Designing a minibinder for LptC

The target is the LPS export ABC transporter periplasmic protein LptC from Nonlabens.

Target sequence: METSTNSPIGEVTNMVIKHTDSTRLKLSIAGPVAYDYSNDAFPFTEFPNGVEVKVYEYTNNQQQVTTITANKAYLYDITDMIDMQGDVTIITHDGNTFNGDQLYWDQKNKWVFTHEPWETRLVKNSDASNLGNTSATMLDASEDLKKVNARNPNDTFISNQ

Starting binder sequence: ERVEIEIQFPYKNKNGKTRPVDLVVEAEAVSIARTIALLFRLLNRGDDASDEDIAARFVRAVQ

Structure prediction before any mutation:
């Protein structure tokens, strides 16, 4: 069976969507271009020229923002999976960072993972020192990078819980 | 749980027709991937539904 190449059936320029609850931001997603591929056998939305996601939480009435950016993203509504590609960066409110070539984001479970090269910088407590820098072949972590599991070719397991 | 969804973008369909969308929808919370997919499907139906009609259809679809 031969699969044909579909063209998108819709396009948005300068896309911005915000979710709020009781006047408090919960999430925003933005990108200069989004394509509607709902006509594909496995439907998706594509952000081909950049995507920025902000995830908001409130602790002690203070807004805390985690920012996720990538050069491209594919959003799959059937599985609620988001595939982010190219210079993927997470910056959390408390200074944790992720940098990598690719990252899957499971929004429903608030979890991220990848099998592509990556690096994290993890901060413990309010200490300003940079702790837990690592690069491994596989990572899975919570969105806020407070829970990180990693495996490298030397069977080293890294956890910062 | 219910969220307000703020939508501000022009949608251009396959035939090149562009409609500006600028509205707030209060609806049951779903993932951002499903939010976008549903909005696109409603916007790409090819009828002349108003933004208010699109919002109402969105609300019913996520119930």

The structures here are all computer models, so every effect on binding is a prediction rather than a measurement.

1. What does E6→A do in the binder's first strand? Predicted binding is essentially unchanged, and the starting binder remains the working design. Alanine gives up glutamate's contact with target K18 but keeps the backbone hydrogen bond to that residue. This suggests that strand pairing matters more here than the side chain.

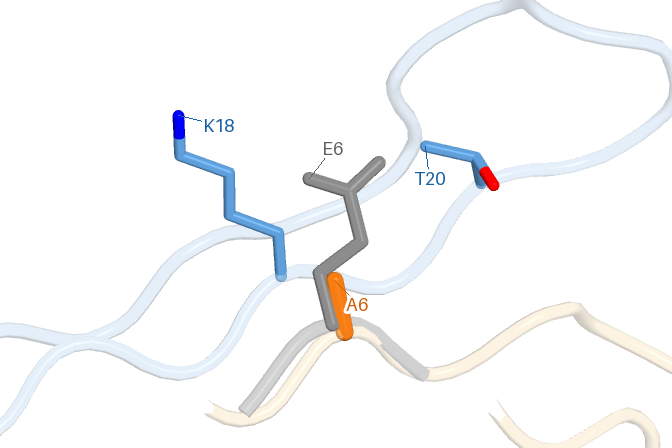
E6→A near target K18 and T20, with the old side chain in gray, the new one in orange and target residues in blue. Only one of the repeated predictions is pictured each time, with dashes for its possible hydrogen bonds; the description keeps to bonds found in a majority of the models.

2. What about E6→P at the same position? Predicted binding is far weaker, so E6 stays. Proline has no amide hydrogen to donate and fits poorly in a paired strand, which probably explains why it differs from alanine. The bond to target K18 disappears, the binder shifts, and its E4 loses its hydrogen bonds to target T20.

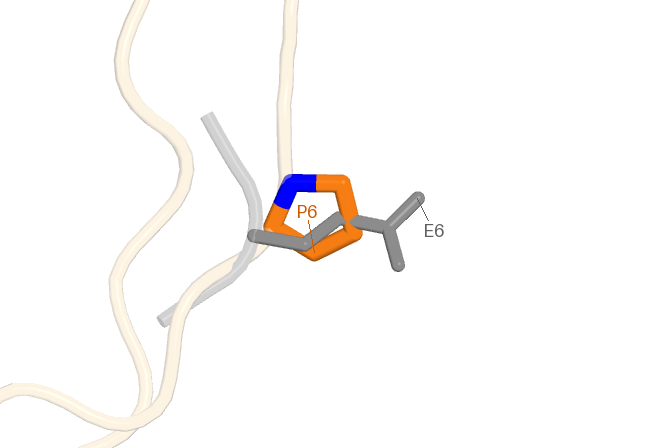
E6→P with the old binder laid onto the new pose and no target residue close enough to draw.

3. How does I36→V, in the binder's first helix, compare? It scores level with the working design and is not adopted. Isoleucine nestles among target M15, I17, I29, T45 and F47, while the shorter valine meets M15, T45 and L75. This largely hydrophobic patch seems to accept either branched nonpolar side chain.

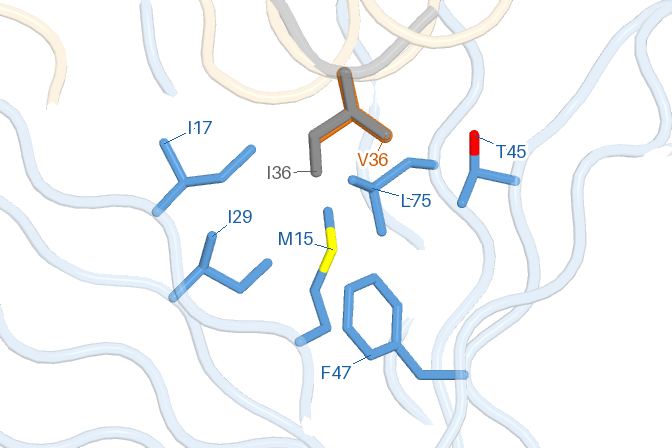
I36→V among target M15, I17, I29, T45, F47 and L75.

4. What follows from I5→Q in the first strand? The replacement is predicted to diminish binding, and I5 is retained. Both side chains lie against target H19, but nearby packing changes: binder I7 gains target I17, while binder I36 loses target I29. These contacts give no clear explanation, though polar glutamine may suit the site less well than a hydrophobic residue that favors strands.

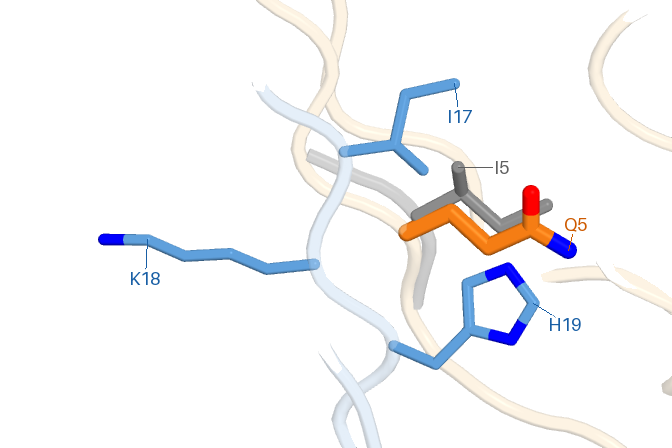
I5→Q beside target I17, K18 and H19.

5. How does the binder respond to L39→Q in its first helix? This design scores far below the working design and is set aside. Leucine only grazes target I17, yet with glutamine the binder has no reliably modeled placement. So small a contact hardly accounts for that, and leucine may instead support the binder's own hydrophobic core.

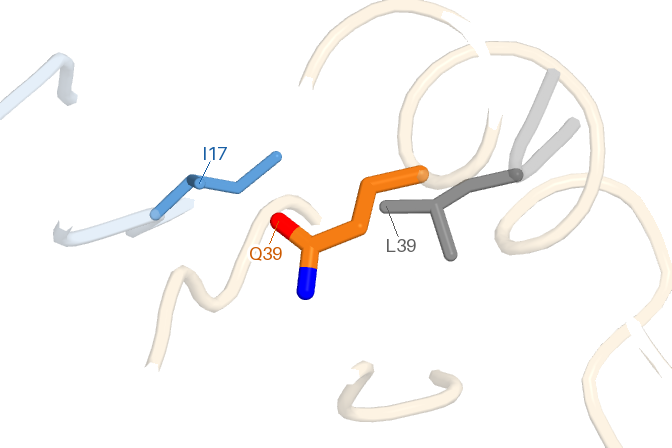
L39→Q near target I17, with the variant laid onto the earlier design's pose.

6. What is the effect of K12→R in the first strand? It is predicted to boost binding, and this becomes the working design. Lysine rests against target E11 and shares a backbone hydrogen bond with it. Arginine keeps that bond and adds a salt bridge, perhaps because its longer reach and broad charged tip meet the carboxylate more easily. That seems to outweigh the contacts lost between binder I36 and target I29, and between binder F40 and target T45.

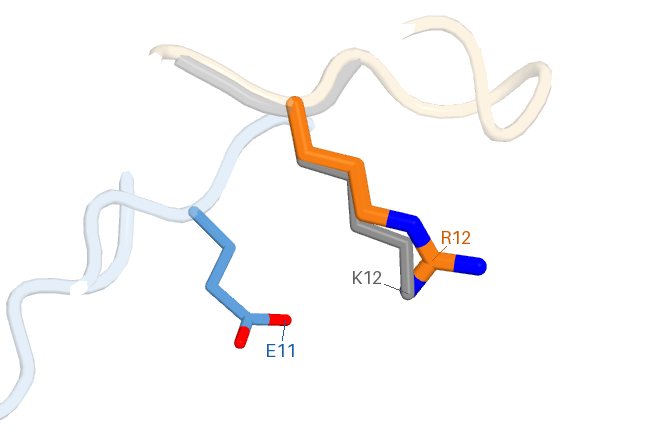
K12→R beside target E11.

7. How does Y11→I fare, one position earlier? It is computed to be highly unfavorable, so Y11 stays. Tyrosine lies over target G10 and hydrogen-bonds to target D36, whereas isoleucine holds no lasting contact. Binder R12 and K14 also lose their backbone bonds to target E11 and I9, although some contacts form earlier in the strand. A flat ring with a hydroxyl probably anchors this end in a way isoleucine cannot.

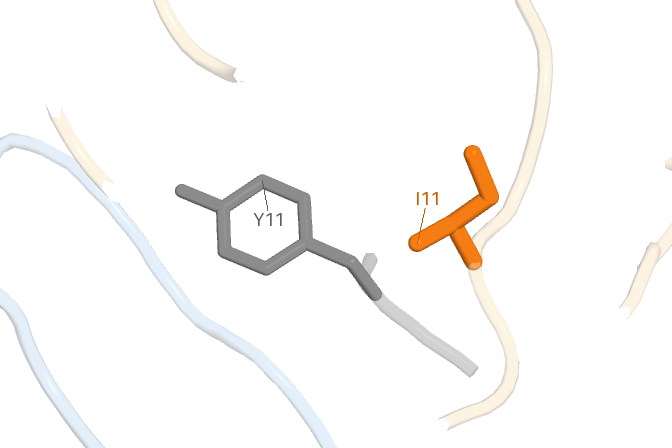
Y11→I with the old binder laid onto the new pose and no target residue within drawing range.

8. What happens with A29→K in a binder loop? Predicted binding hardly moves, and the working design keeps A29. Alanine makes no persistent contact with the target, and lysine brings a positive charge close to target K26. A flexible side chain at the edge of the interface may easily accommodate that repulsion.

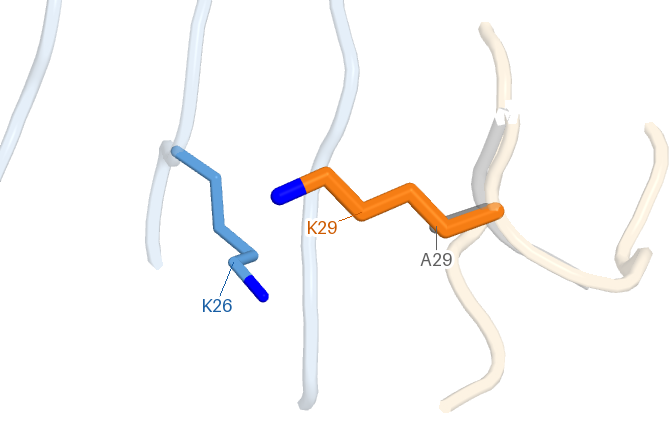
A29→K near target K26.

9. What does P10→T do in the first strand? Predicted binding is stronger, and T10 joins R12 in the working design. Proline only brushes target E11, V12 and T13, while threonine forms a backbone hydrogen bond with T13. Restoring an amide hydrogen, on a residue well suited to strands, likely improves the pairing. Binder E6, Q8 and Y11 also gain contacts with target K18, V16 and V12, respectively, though binder E4 loses a hydrogen bond to target T20 and binder F9 loses touch with target I17.

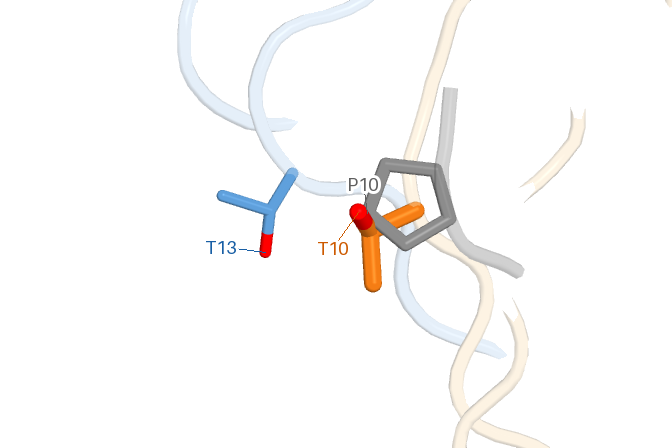
P10→T beside target T13.

10. How does the charge reversal R34→E in the first helix compare? It is computed to be neutral and is not carried forward. Both residues lie against target D77 and D80. Arginine forms a salt bridge with D80, whereas glutamate puts a like charge near D80 but bridges to target K108. The new pairing may offset the loss of the old one.

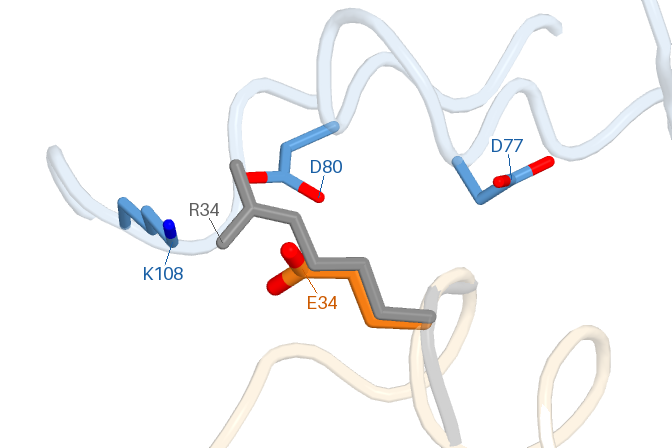
R34→E near target D77, D80 and K108.

11. What comes of E4→Q, early in the first strand? The design scores on a par with the working design, which keeps E4. Glutamine preserves both the backbone hydrogen bond and the packing with target T20, so the negative charge appears dispensable.

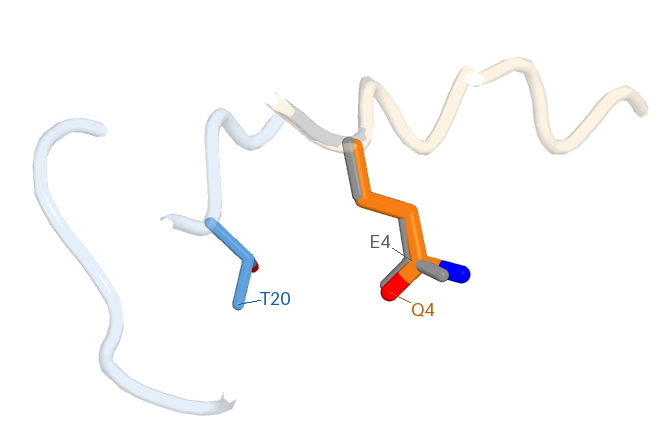
E4→Q beside target T20.

12. And V3→A next door? Predicted binding is much the same, and V3 stays. Valine and alanine each make only glancing contact with target T20, so trimming the side chain probably removes little from the interface.

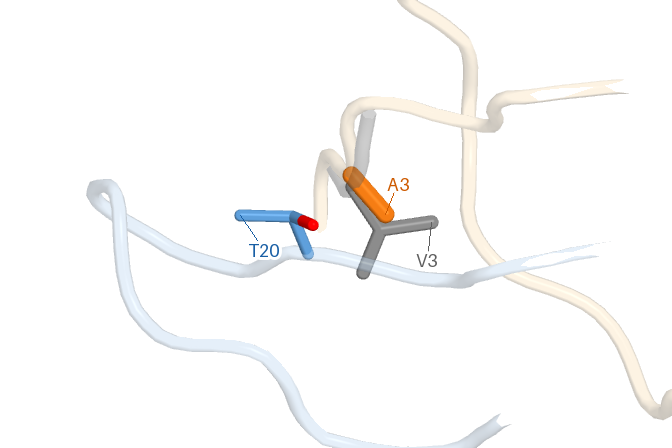
V3→A near target T20.

13. What about a nonpolar side chain at position 4, through E4→L? This is computed to be neutral and is not adopted. Leucine keeps the backbone bond to target T20 without packing against it, and binder E6 loses its side-chain contact with target K18. With acidic, amide and nonpolar residues scoring alike, position 4 seems to contribute chiefly through its backbone.

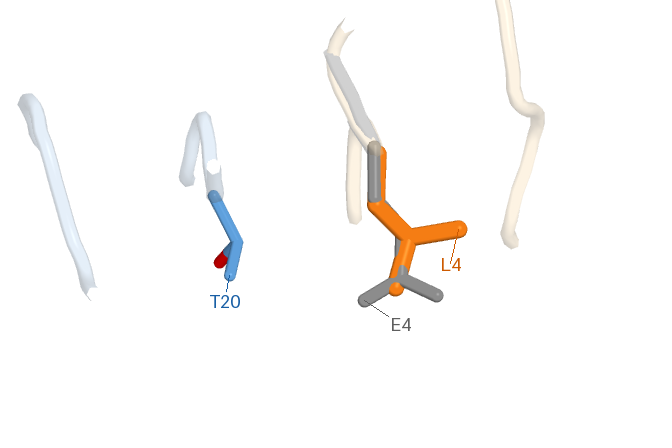
E4→L beside target T20.

14. How does R2→L fare near the binder's N-terminus? It scores about even with the working design, so R2 remains. Like arginine, leucine merely skims target D21. Arginine forms no salt bridge with that aspartate, which may be why its charge is not missed.

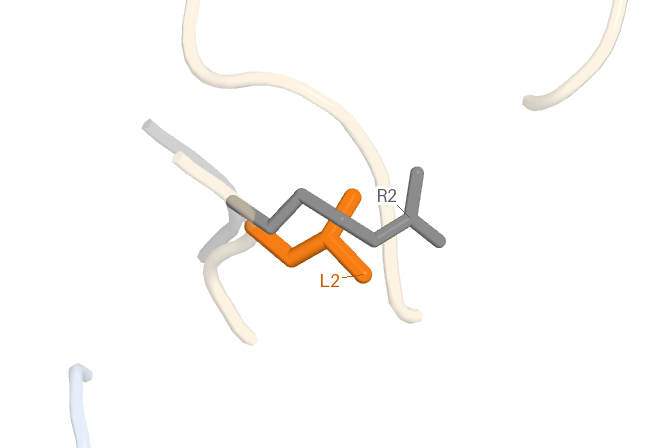
R2→L with no target residue near enough to draw.

15. What does Q8→K do midway along the first strand? It leaves predicted binding about where it was, and Q8 is retained. Both residues engage target V16 through a backbone hydrogen bond, so the added charge apparently has little bearing on the interface.

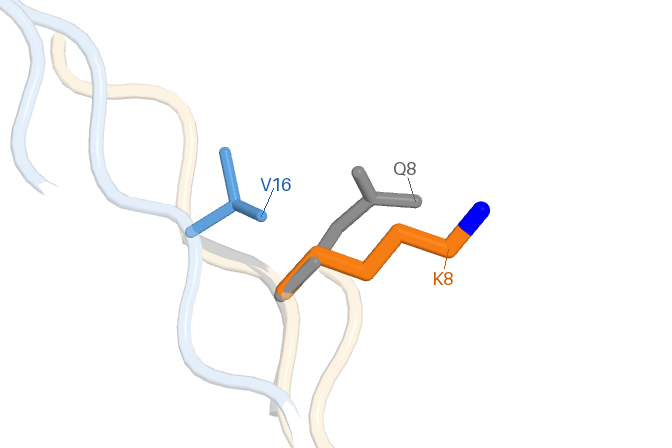
Q8→K beside target V16.

16. What is the result of I32→W at the start of the first helix? It is predicted to diminish binding, and I32 stays. Isoleucine fits against target I17, H19, L27 and I29, with its backbone hydrogen-bonded to target Q107. Tryptophan keeps L27 and I29 and reaches F47, V53, L75, I82, W105 and Q107, but loses I17, H19 and the backbone bond. Binder S31 and A33 pick up Q107 while losing their packing with target D80 and D77, respectively. The bulky ring probably reseats the helix less favorably despite its wider reach.

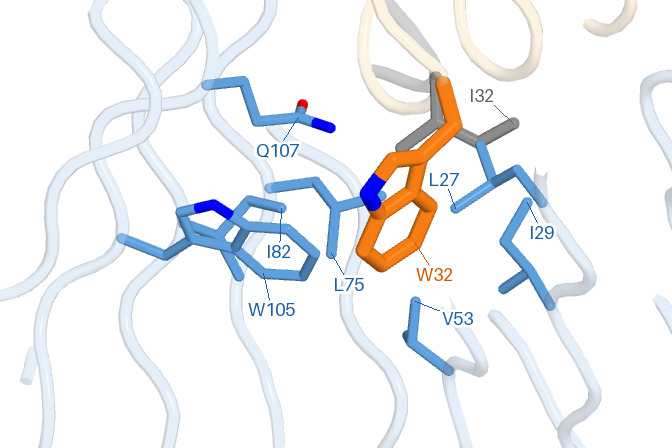
I32→W among target L27, I29, V53, L75, I82, W105 and Q107.

The best design overall carries K12→R and P10→T. It scores far above the starting binder, and its interface is modeled with confidence.

Final binder sequence: ERVEIEIQFTYRNKNGKTRPVDLVVEAEAVSIARTIALLFRLLNRGDDASDEDIAARFVRAVQ

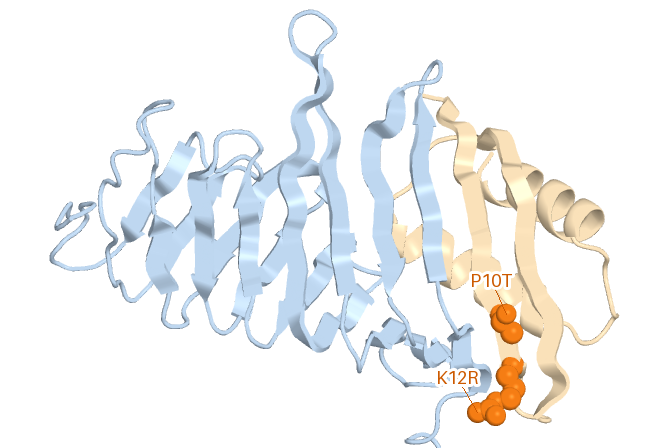
The whole final complex, with the target in pale blue, the binder in pale orange and the side chains that differ from the start as orange spheres.

For this target, the predictions favor a binder strand with uninterrupted backbone pairing: binder positions 4, 6, 8, 10, 12 and 14 bond to target T20, K18, V16, T13, E11 and I9, respectively. Positions 4, 6 and 8 allow some freedom of side chain, while threonine is preferred at 10 and arginine at 12, opposite target E11. Tyrosine is favored at 11, where it covers target G10 and bonds to D36, and isoleucine at 5, against target H19.

In the helix, the predictions favor medium-sized hydrophobic residues: isoleucine at 32, isoleucine or valine at 36, and leucine at 39. Binder F9 and F40 cover target V12 and M15, while binder S31, A33 and A37 meet the region around target D77 and D80, though none of these five is tested by replacement. Binder positions 2, 3, 29 and 34 tolerate the changes tried. The predictions argue against proline at 6 or 10, glutamine at 5 or 39, isoleucine at 11 and the bulk of tryptophan at 32.